Biochemist: The target is an aminoglycoside phosphotransferase domain-containing protein.

Target sequence: MGKVKIDAHLVEKLIAEQFPQWQSLPIHPVAQSGWDNRTFHLGEEMVVRLPRHKEYEPQIEKEYQWLPWLSKQLSFQITRPIVLGKPSLAYPWHWSINHWIEGESASRQNIHDIKCFAGALGKCLKEFQSLDAKGGPLAGAHNFYRGGSLNAYDHEMQLAIPKIKNSQEQSLAASLWQESLSSEWRLRPVWVHGDLAVGNILVSNGRLHAFIDFGQLAIGDPACDLVIAWNFFSSEERAMFKNEVQLDNDTWIRALGWALWKTLCWPIKGTNVKQVLHEIYTDYNALK

Starting minibinder: DKQEEEDVVRKHRVRRLLDALNEANEDADYDVEVKNGIVYLFDNGKIVEVLTFEELFDLLGFP

Predicted complex (target, then binder):
Amino acid sequence: MGKVKIDAHLVEKLIAEQFPQWQSLPIHPVAQSGWDNRTFHLGEEMVVRLPRHKEYEPQIEKEYQWLPWLSKQLSFQITRPIVLGKPSLAYPWHWSINHWIEGESASRQNIHDIKCFAGALGKCLKEFQSLDAKGGPLAGAHNFYRGGSLNAYDHEMQLAIPKIKNSQEQSLAASLWQESLSSEWRLRPVWVHGDLAVGNILVSNGRLHAFIDFGQLAIGDPACDLVIAWNFFSSEERAMFKNEVQLDNDTWIRALGWALWKTLCWPIKGTNVKQVLHEIYTDYNALK
Amino acid sequence: DKQEEEDVVRKHRVRRLLDALNEANEDADYDVEVKNGIVYLFDNGKIVEVLTFEELFDLLGFP
Repeated sequence: MGKVKIDAHLVEKLIAEQFPQWQSLPIHPVAQSGWDNRTFHLGEEMVVRLPRHKEYEPQIEKEYQWLPWLSKQLSFQITRPIVLGKPSLAYPWHWSINHWIEGESASRQNIHDIKCFAGALGKCLKEFQSLDAKGGPLAGAHNFYRGGSLNAYDHEMQLAIPKIKNSQEQSLAASLWQESLSSEWRLRPVWVHGDLAVGNILVSNGRLHAFIDFGQLAIGDPACDLVIAWNFFSSEERAMFKNEVQLDNDTWIRALGWALWKTLCWPIKGTNVKQVLHEIYTDYNALK
Repeated sequence: DKQEEEDVVRKHRVRRLLDALNEANEDADYDVEVKNGIVYLFDNGKIVEVLTFEELFDLLGFP
């Protein structure tokens, strides 16, 4: 397993070799680099995306294969690939150049009306889930089983749940987790983003503008895309989101399972974990 | 296979943690391989630890 150094110098070399029409454009890192892929500005209208490890290469190929068609079908913006870079002596995996989409990552500070944003997000997800999914990539290793069974996450949860100090909360978490594992999406697979968090939603003029970073794109169970209901929204905003996305109660049970995993195992920095868990348990009890 | 799926997910989380450590320390080049629930931790291409995921997560201090 060889280490590949990914910096602006490497990107300059790749552009000069494979896309020399753009070799004069300035290249510099995007301010927030992603976890699985490194990203660089290419001029003012493009972004370069390079996987950090071989296992992430399918994310690039999948985005190039599906996002052009998906973007044409949607009323809102998503990542739009331009070209697919090829493996070479300088860099051994596929890479991509995409259109740059203006906007800032969503936050409570840059959204004019959070309730309207919650409703708009629900409508965008419903639209995304309505698109023809025939032939799409099922959940698998390529996307860490997002949109698939929660079973892929069970070992982490079997370690985490016993560590909950309050015995009643521990029992609730165990009950929720077991119910979410026994629940299945029984309809046609739908498109899922797989990593829908505020960092992957762009805001422009105080409103929802775009989804980005489709590295975990799949077809399957939409429950994994609903975690933002607890990661970002208050109770009233969550209700607006839920009303617009219009999914069945069993799907919301599985969404609570995903939210429980995220909150116990991988909370977003600064999360009030105790409060988020309280809201998860409250919503679970209301759905039983 | 459930074990294979769990290995993929857990390796991904470990890899993200190792990437953060590598960015914080220019001399480090940590990487991971997983086979049948056994973690092979590398530093600069050489194995430095062989652990279960449970042992590694306990060492790193997360659930």

Structural biologist: Every structure and binding outcome here is computed rather than measured.

Biochemist: The first step is E54→L, in the binder's second helix. What happens?

Structural biologist: Predicted affinity falls. Leucine still rests against target L159 but cannot make glutamate's hydrogen bond to target H155. Binder F53 and F57 gain contacts nearby, apparently without compensating.

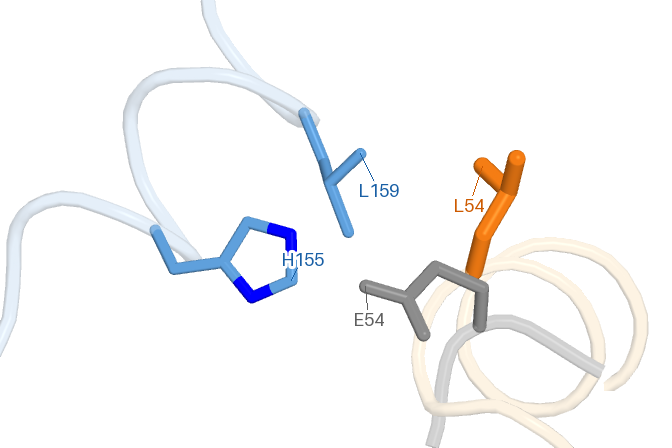
E54→L beside target H155 and L159, with the old side chain gray, the new one orange and target residues blue. Here and below, any dashes link polar atoms that lie close in one sampled model; the text goes by what most predictions agree on, which may be fewer bonds.

Biochemist: What about D29→L, in a binder loop?

Structural biologist: Predicted affinity is essentially unchanged, so the starting design remains the incumbent. Leucine touches target K3 without aspartate's salt bridge, suggesting that this charge pair adds little.

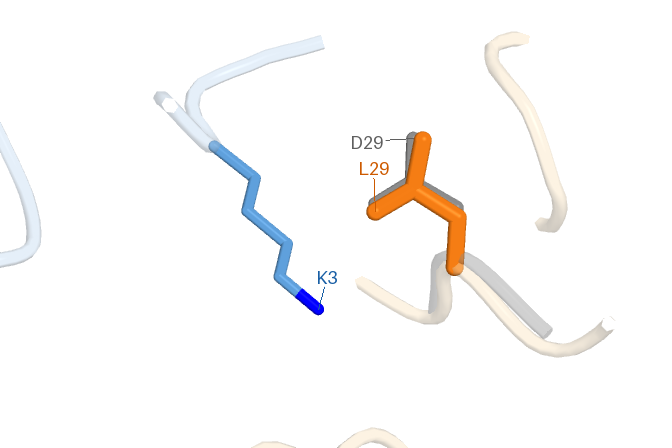
D29→L beside target K3.

Biochemist: And V8→P with R16→L, both in the first helix?

Structural biologist: Predicted affinity falls sharply. Originally, binder V8 sits against target A141, F144 and Y145, while R16 lies against target W35 and pairs with D36. The variant cannot be placed reliably on the target. Proline may disrupt the helix and leucine cannot form a salt bridge, but their effects aren't separated.

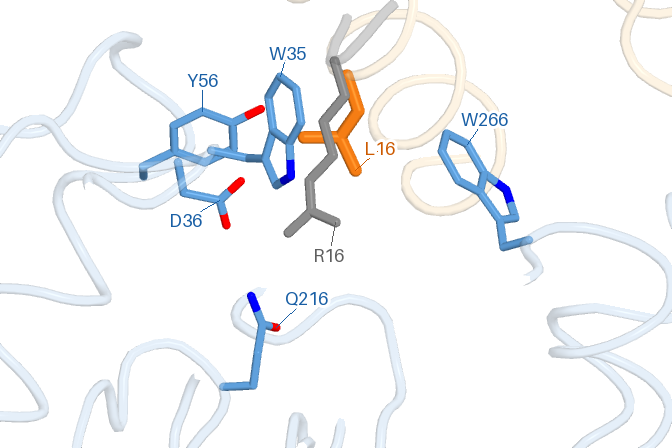
R16→L among target W35, D36, Y56, Q216 and W266.

Biochemist: How does E33→Q, in the first strand, fare with E54→K?

Structural biologist: Predicted affinity holds about level, and neither swap is kept. Glutamine removes a negative charge near target E55. Lysine stays against target L159 but loses the hydrogen bond to H155, while binder F53 gains contact with target H155 and E156. Gains and losses may cancel.

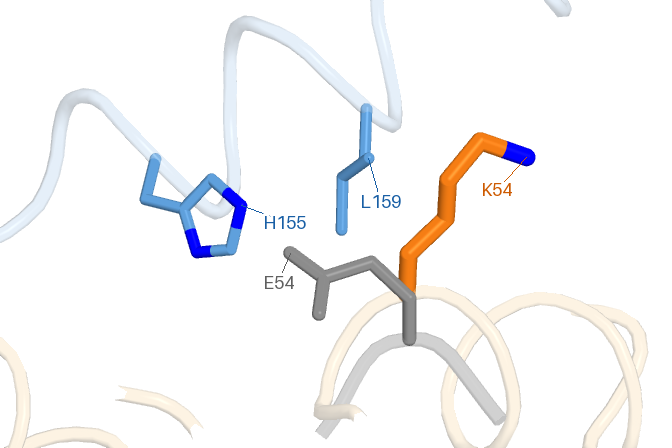
E54→K near target H155 and L159.

Biochemist: Back in the first helix, what comes of E5→M with V8→Y?

Structural biologist: A large decrease in predicted affinity. Methionine retains target Y145 and A152 and adds N151; tyrosine meets target A141, F144 and Y145, as valine does. Binder D19 and E54 lose hydrogen bonds to target H53 and H155, respectively. The ring may be too bulky, though this step alone can't assign blame.

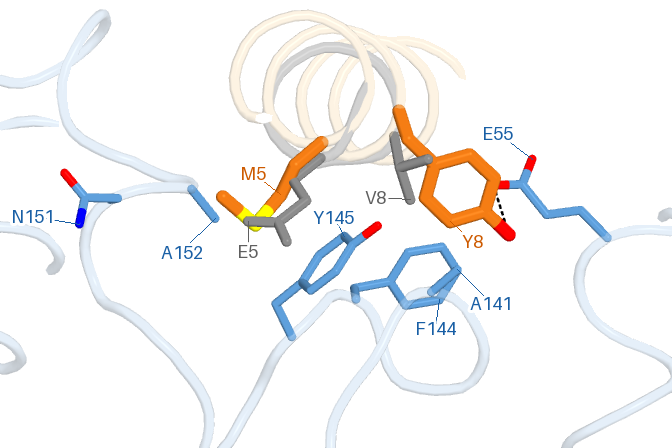
V8→Y and E5→M around target A141, F144, Y145, N151 and A152.

Biochemist: What about K11→T and R13→L, along the same helix?

Structural biologist: Together they make predicted affinity decrease. Threonine gives up lysine's salt bridge to target E55. Leucine removes a positive charge near target R146 and K262, keeps contact with W266 and trades W261 for E156. Any relief from repulsion seems to be outweighed.

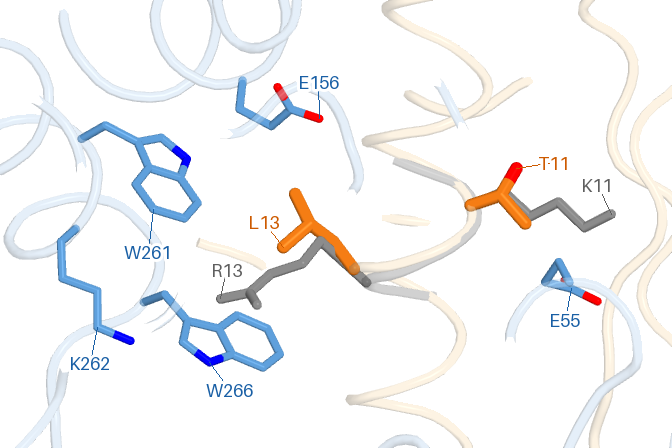
R13→L and K11→T with target E55, E156, W261, K262 and W266.

Biochemist: And E6→L with R15→W, also in that helix?

Structural biologist: Predicted affinity falls steeply. In the incumbent, E6 touches target A152 and H155, while R15 lies along target H53 and Y56 and pairs with E55. No dependable bound arrangement emerges for the variant, so there are no new contacts to explain the fall.

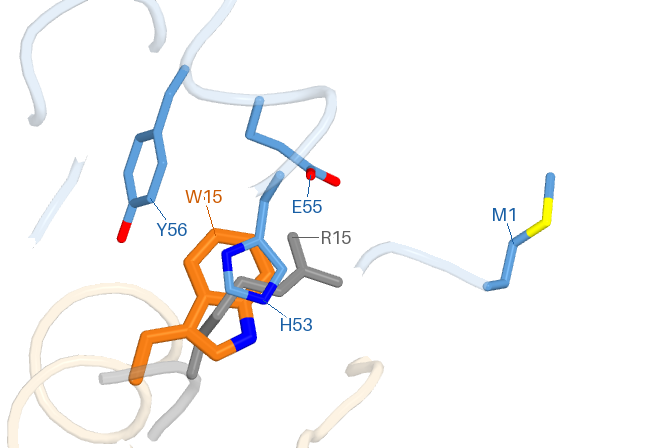
R15→W beside target H53, E55 and Y56.

Biochemist: The next step combines E23→Y in the first helix with D31→W in the first strand. The result?

Structural biologist: Predicted affinity decreases. Glutamate's salt bridges to target R38 and R52 vanish, and tyrosine finds no lasting partner. Tryptophan leans on target H53, which aspartate only grazes, but binder R15 and D19 lose interactions with that histidine. Either swap could be responsible.

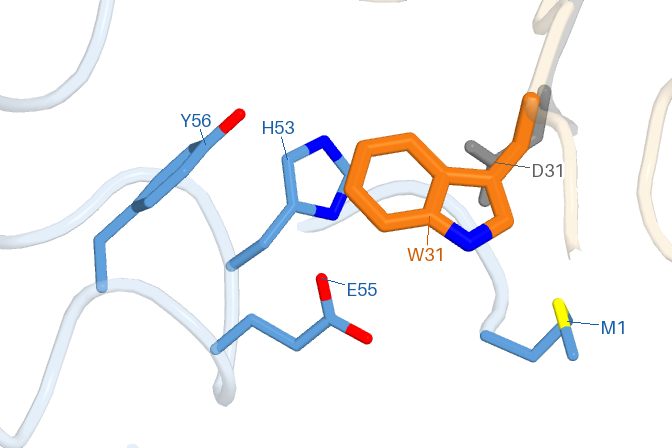
D31→W near target M1, H53, E55 and Y56.

Biochemist: What does V8→S do alone?

Structural biologist: It brings a large fall in predicted affinity. Serine only brushes target A141, F144 and Y145, and binder K2 loses its salt bridge to target D154. This hydrophobic patch probably needs valine's nonpolar branches, which a small polar side chain can't replace.

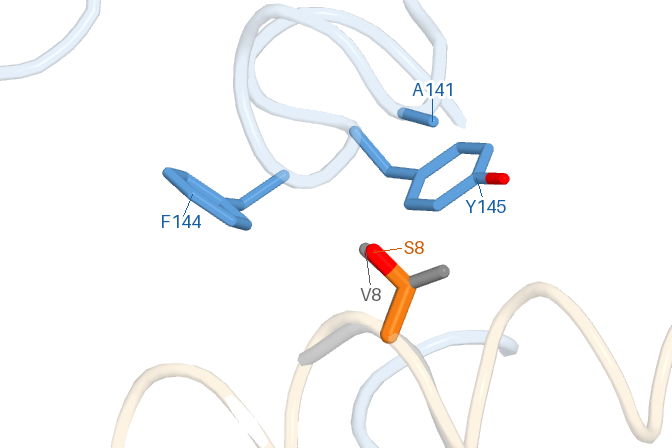
V8→S facing target A141, F144 and Y145.

Biochemist: And E5→M by itself?

Structural biologist: Predicted affinity rises, making this the new incumbent. Methionine touches target Y145 and A152 just as glutamate does, but plausibly suits those largely nonpolar surfaces better. Binder E6 gains a hydrogen bond to the backbone of target H155, although binder E54 loses its bond to that residue. The result also implicates V8→Y in the earlier pair.

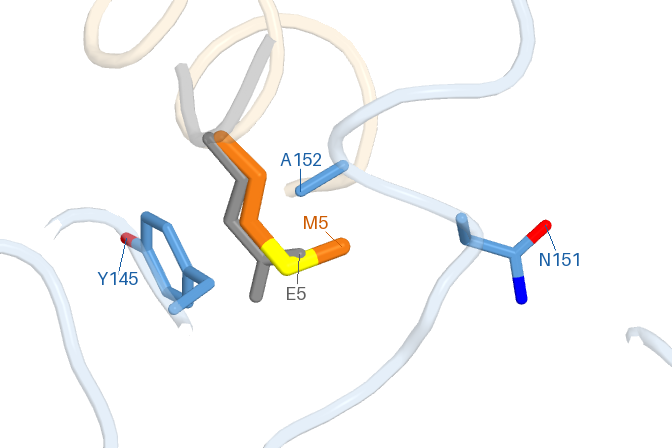
E5→M beside target Y145, N151 and A152.

Biochemist: With M5 carried forward, how does R13→L fare?

Structural biologist: Predicted affinity falls, so arginine stays. In this incumbent, R13 forms a salt bridge with target E156, hydrogen-bonds to the backbone of C265 and rests on W266. Leucine keeps only the tryptophan contact, suggesting that arginine's polar tip matters.

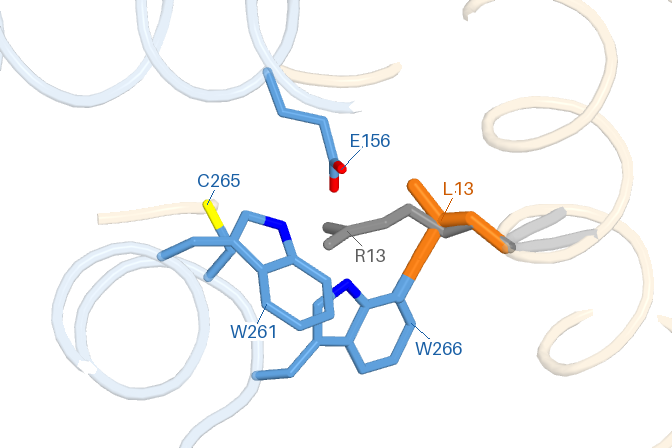
R13→L among target E156, W261, C265 and W266.

Biochemist: What happens with E6→Q and R10→N, a helical turn apart?

Structural biologist: Predicted affinity increases, and both swaps join the incumbent. Glutamine preserves the contacts with target A152 and H155, including the backbone hydrogen bond, while removing a negative charge near target D154. The shorter asparagine loses arginine's packing against H155 but still hydrogen-bonds to it. Reduced repulsion is a plausible explanation, though neither swap is tested alone.

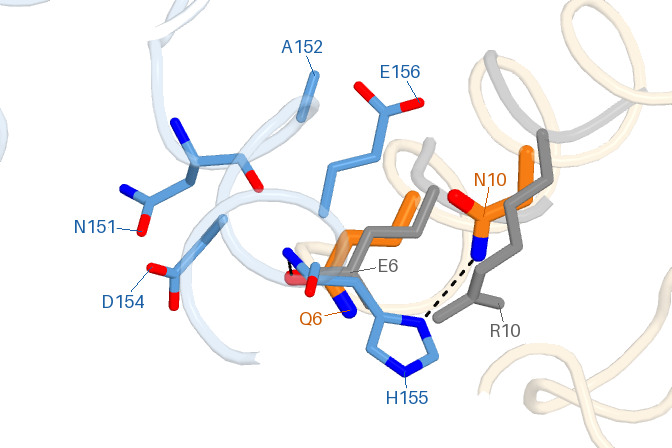
E6→Q and R10→N near target A152, D154, H155 and E156.

Biochemist: On that design, what about H12→R with R15→M, midway along the first helix?

Structural biologist: There is no clear change in predicted affinity, and the incumbent stands. At position 12, a salt bridge replaces the hydrogen bond to target D36. Arginine keeps target F144 but loses Y56 and sits near the positive R146. Methionine lies against target H53, E55 and Y56, without R15's hydrogen bond or salt bridge.

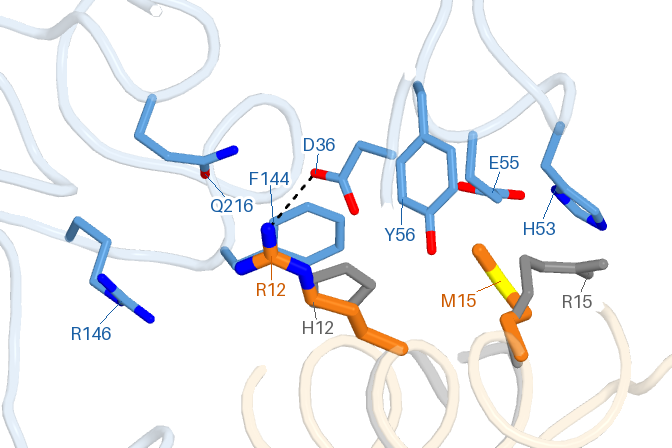
H12→R and R15→M with target D36, H53, E55, Y56, F144 and R146.

Biochemist: And M5→K with R15→I?

Structural biologist: Predicted affinity stays about the same, so neither is adopted. Lysine loses target S149 but retains Y145 and A152, perhaps using its hydrocarbon stem much as methionine would. Isoleucine covers target H53, E55 and Y56 without arginine's polar bonds, hinting that packing can suffice there.

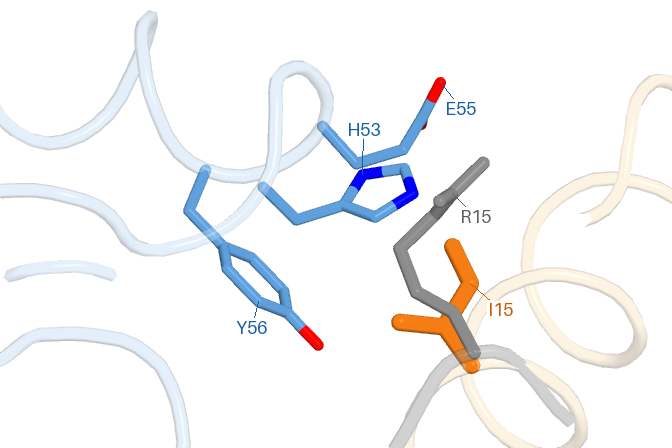
R15→I against target H53, E55 and Y56.

Biochemist: What does H12→R do on its own?

Structural biologist: It leaves predicted affinity roughly level, and histidine stays. The salt bridge to target D36 may be offset by repulsion from target R146 and the lost Y56 contact. This suggests that R15→M is also close to neutral in the earlier pair.

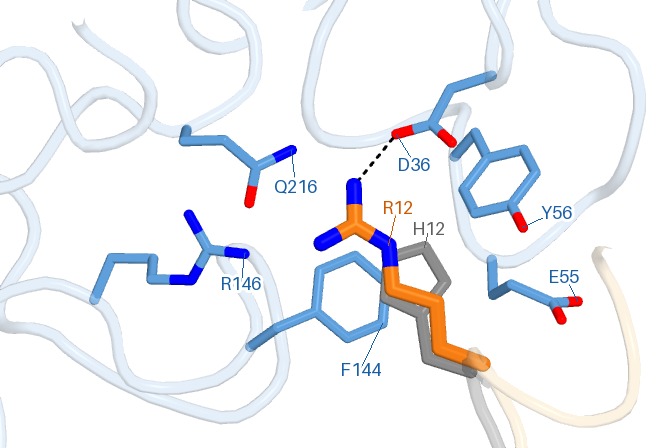
H12→R among target D36, Y56, F144 and R146.

Biochemist: Which design is best overall?

Structural biologist: The one carrying E5→M, E6→Q and R10→N. Its predicted affinity rises far above that of the start, and its interface is modelled with confidence.

Final minibinder: DKQEMQDVVNKHRVRRLLDALNEANEDADYDVEVKNGIVYLFDNGKIVEVLTFEELFDLLGFP

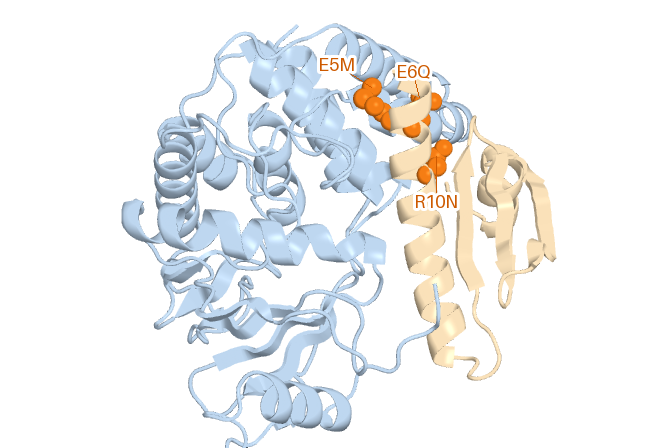
The final complex, with the target pale blue, the binder pale orange and the side chains from E5→M, E6→Q and R10→N as orange spheres.

Biochemist: So what does this target want from a binder?

Structural biologist: The predictions favor an interface carried mainly by the first helix, with a compact nonpolar valine at position 8 against target A141, F144 and Y145, and methionine over glutamate at 5. They favor the neutral polar pair Q6 and N10 beside target H155, and arginine at 13 reaching target E156 and W266. In the second helix, glutamate does better than leucine at 54. There is more latitude at 12, which takes histidine or arginine, and at 29; position 15 accepts methionine or isoleucine in the combinations tried.

The predictions disfavor serine or tyrosine at 8 and leucine at 13. Proline at 8, tryptophan at 15 and removing the charges of binder R16 or E23 also look risky, though that evidence comes only from paired swaps.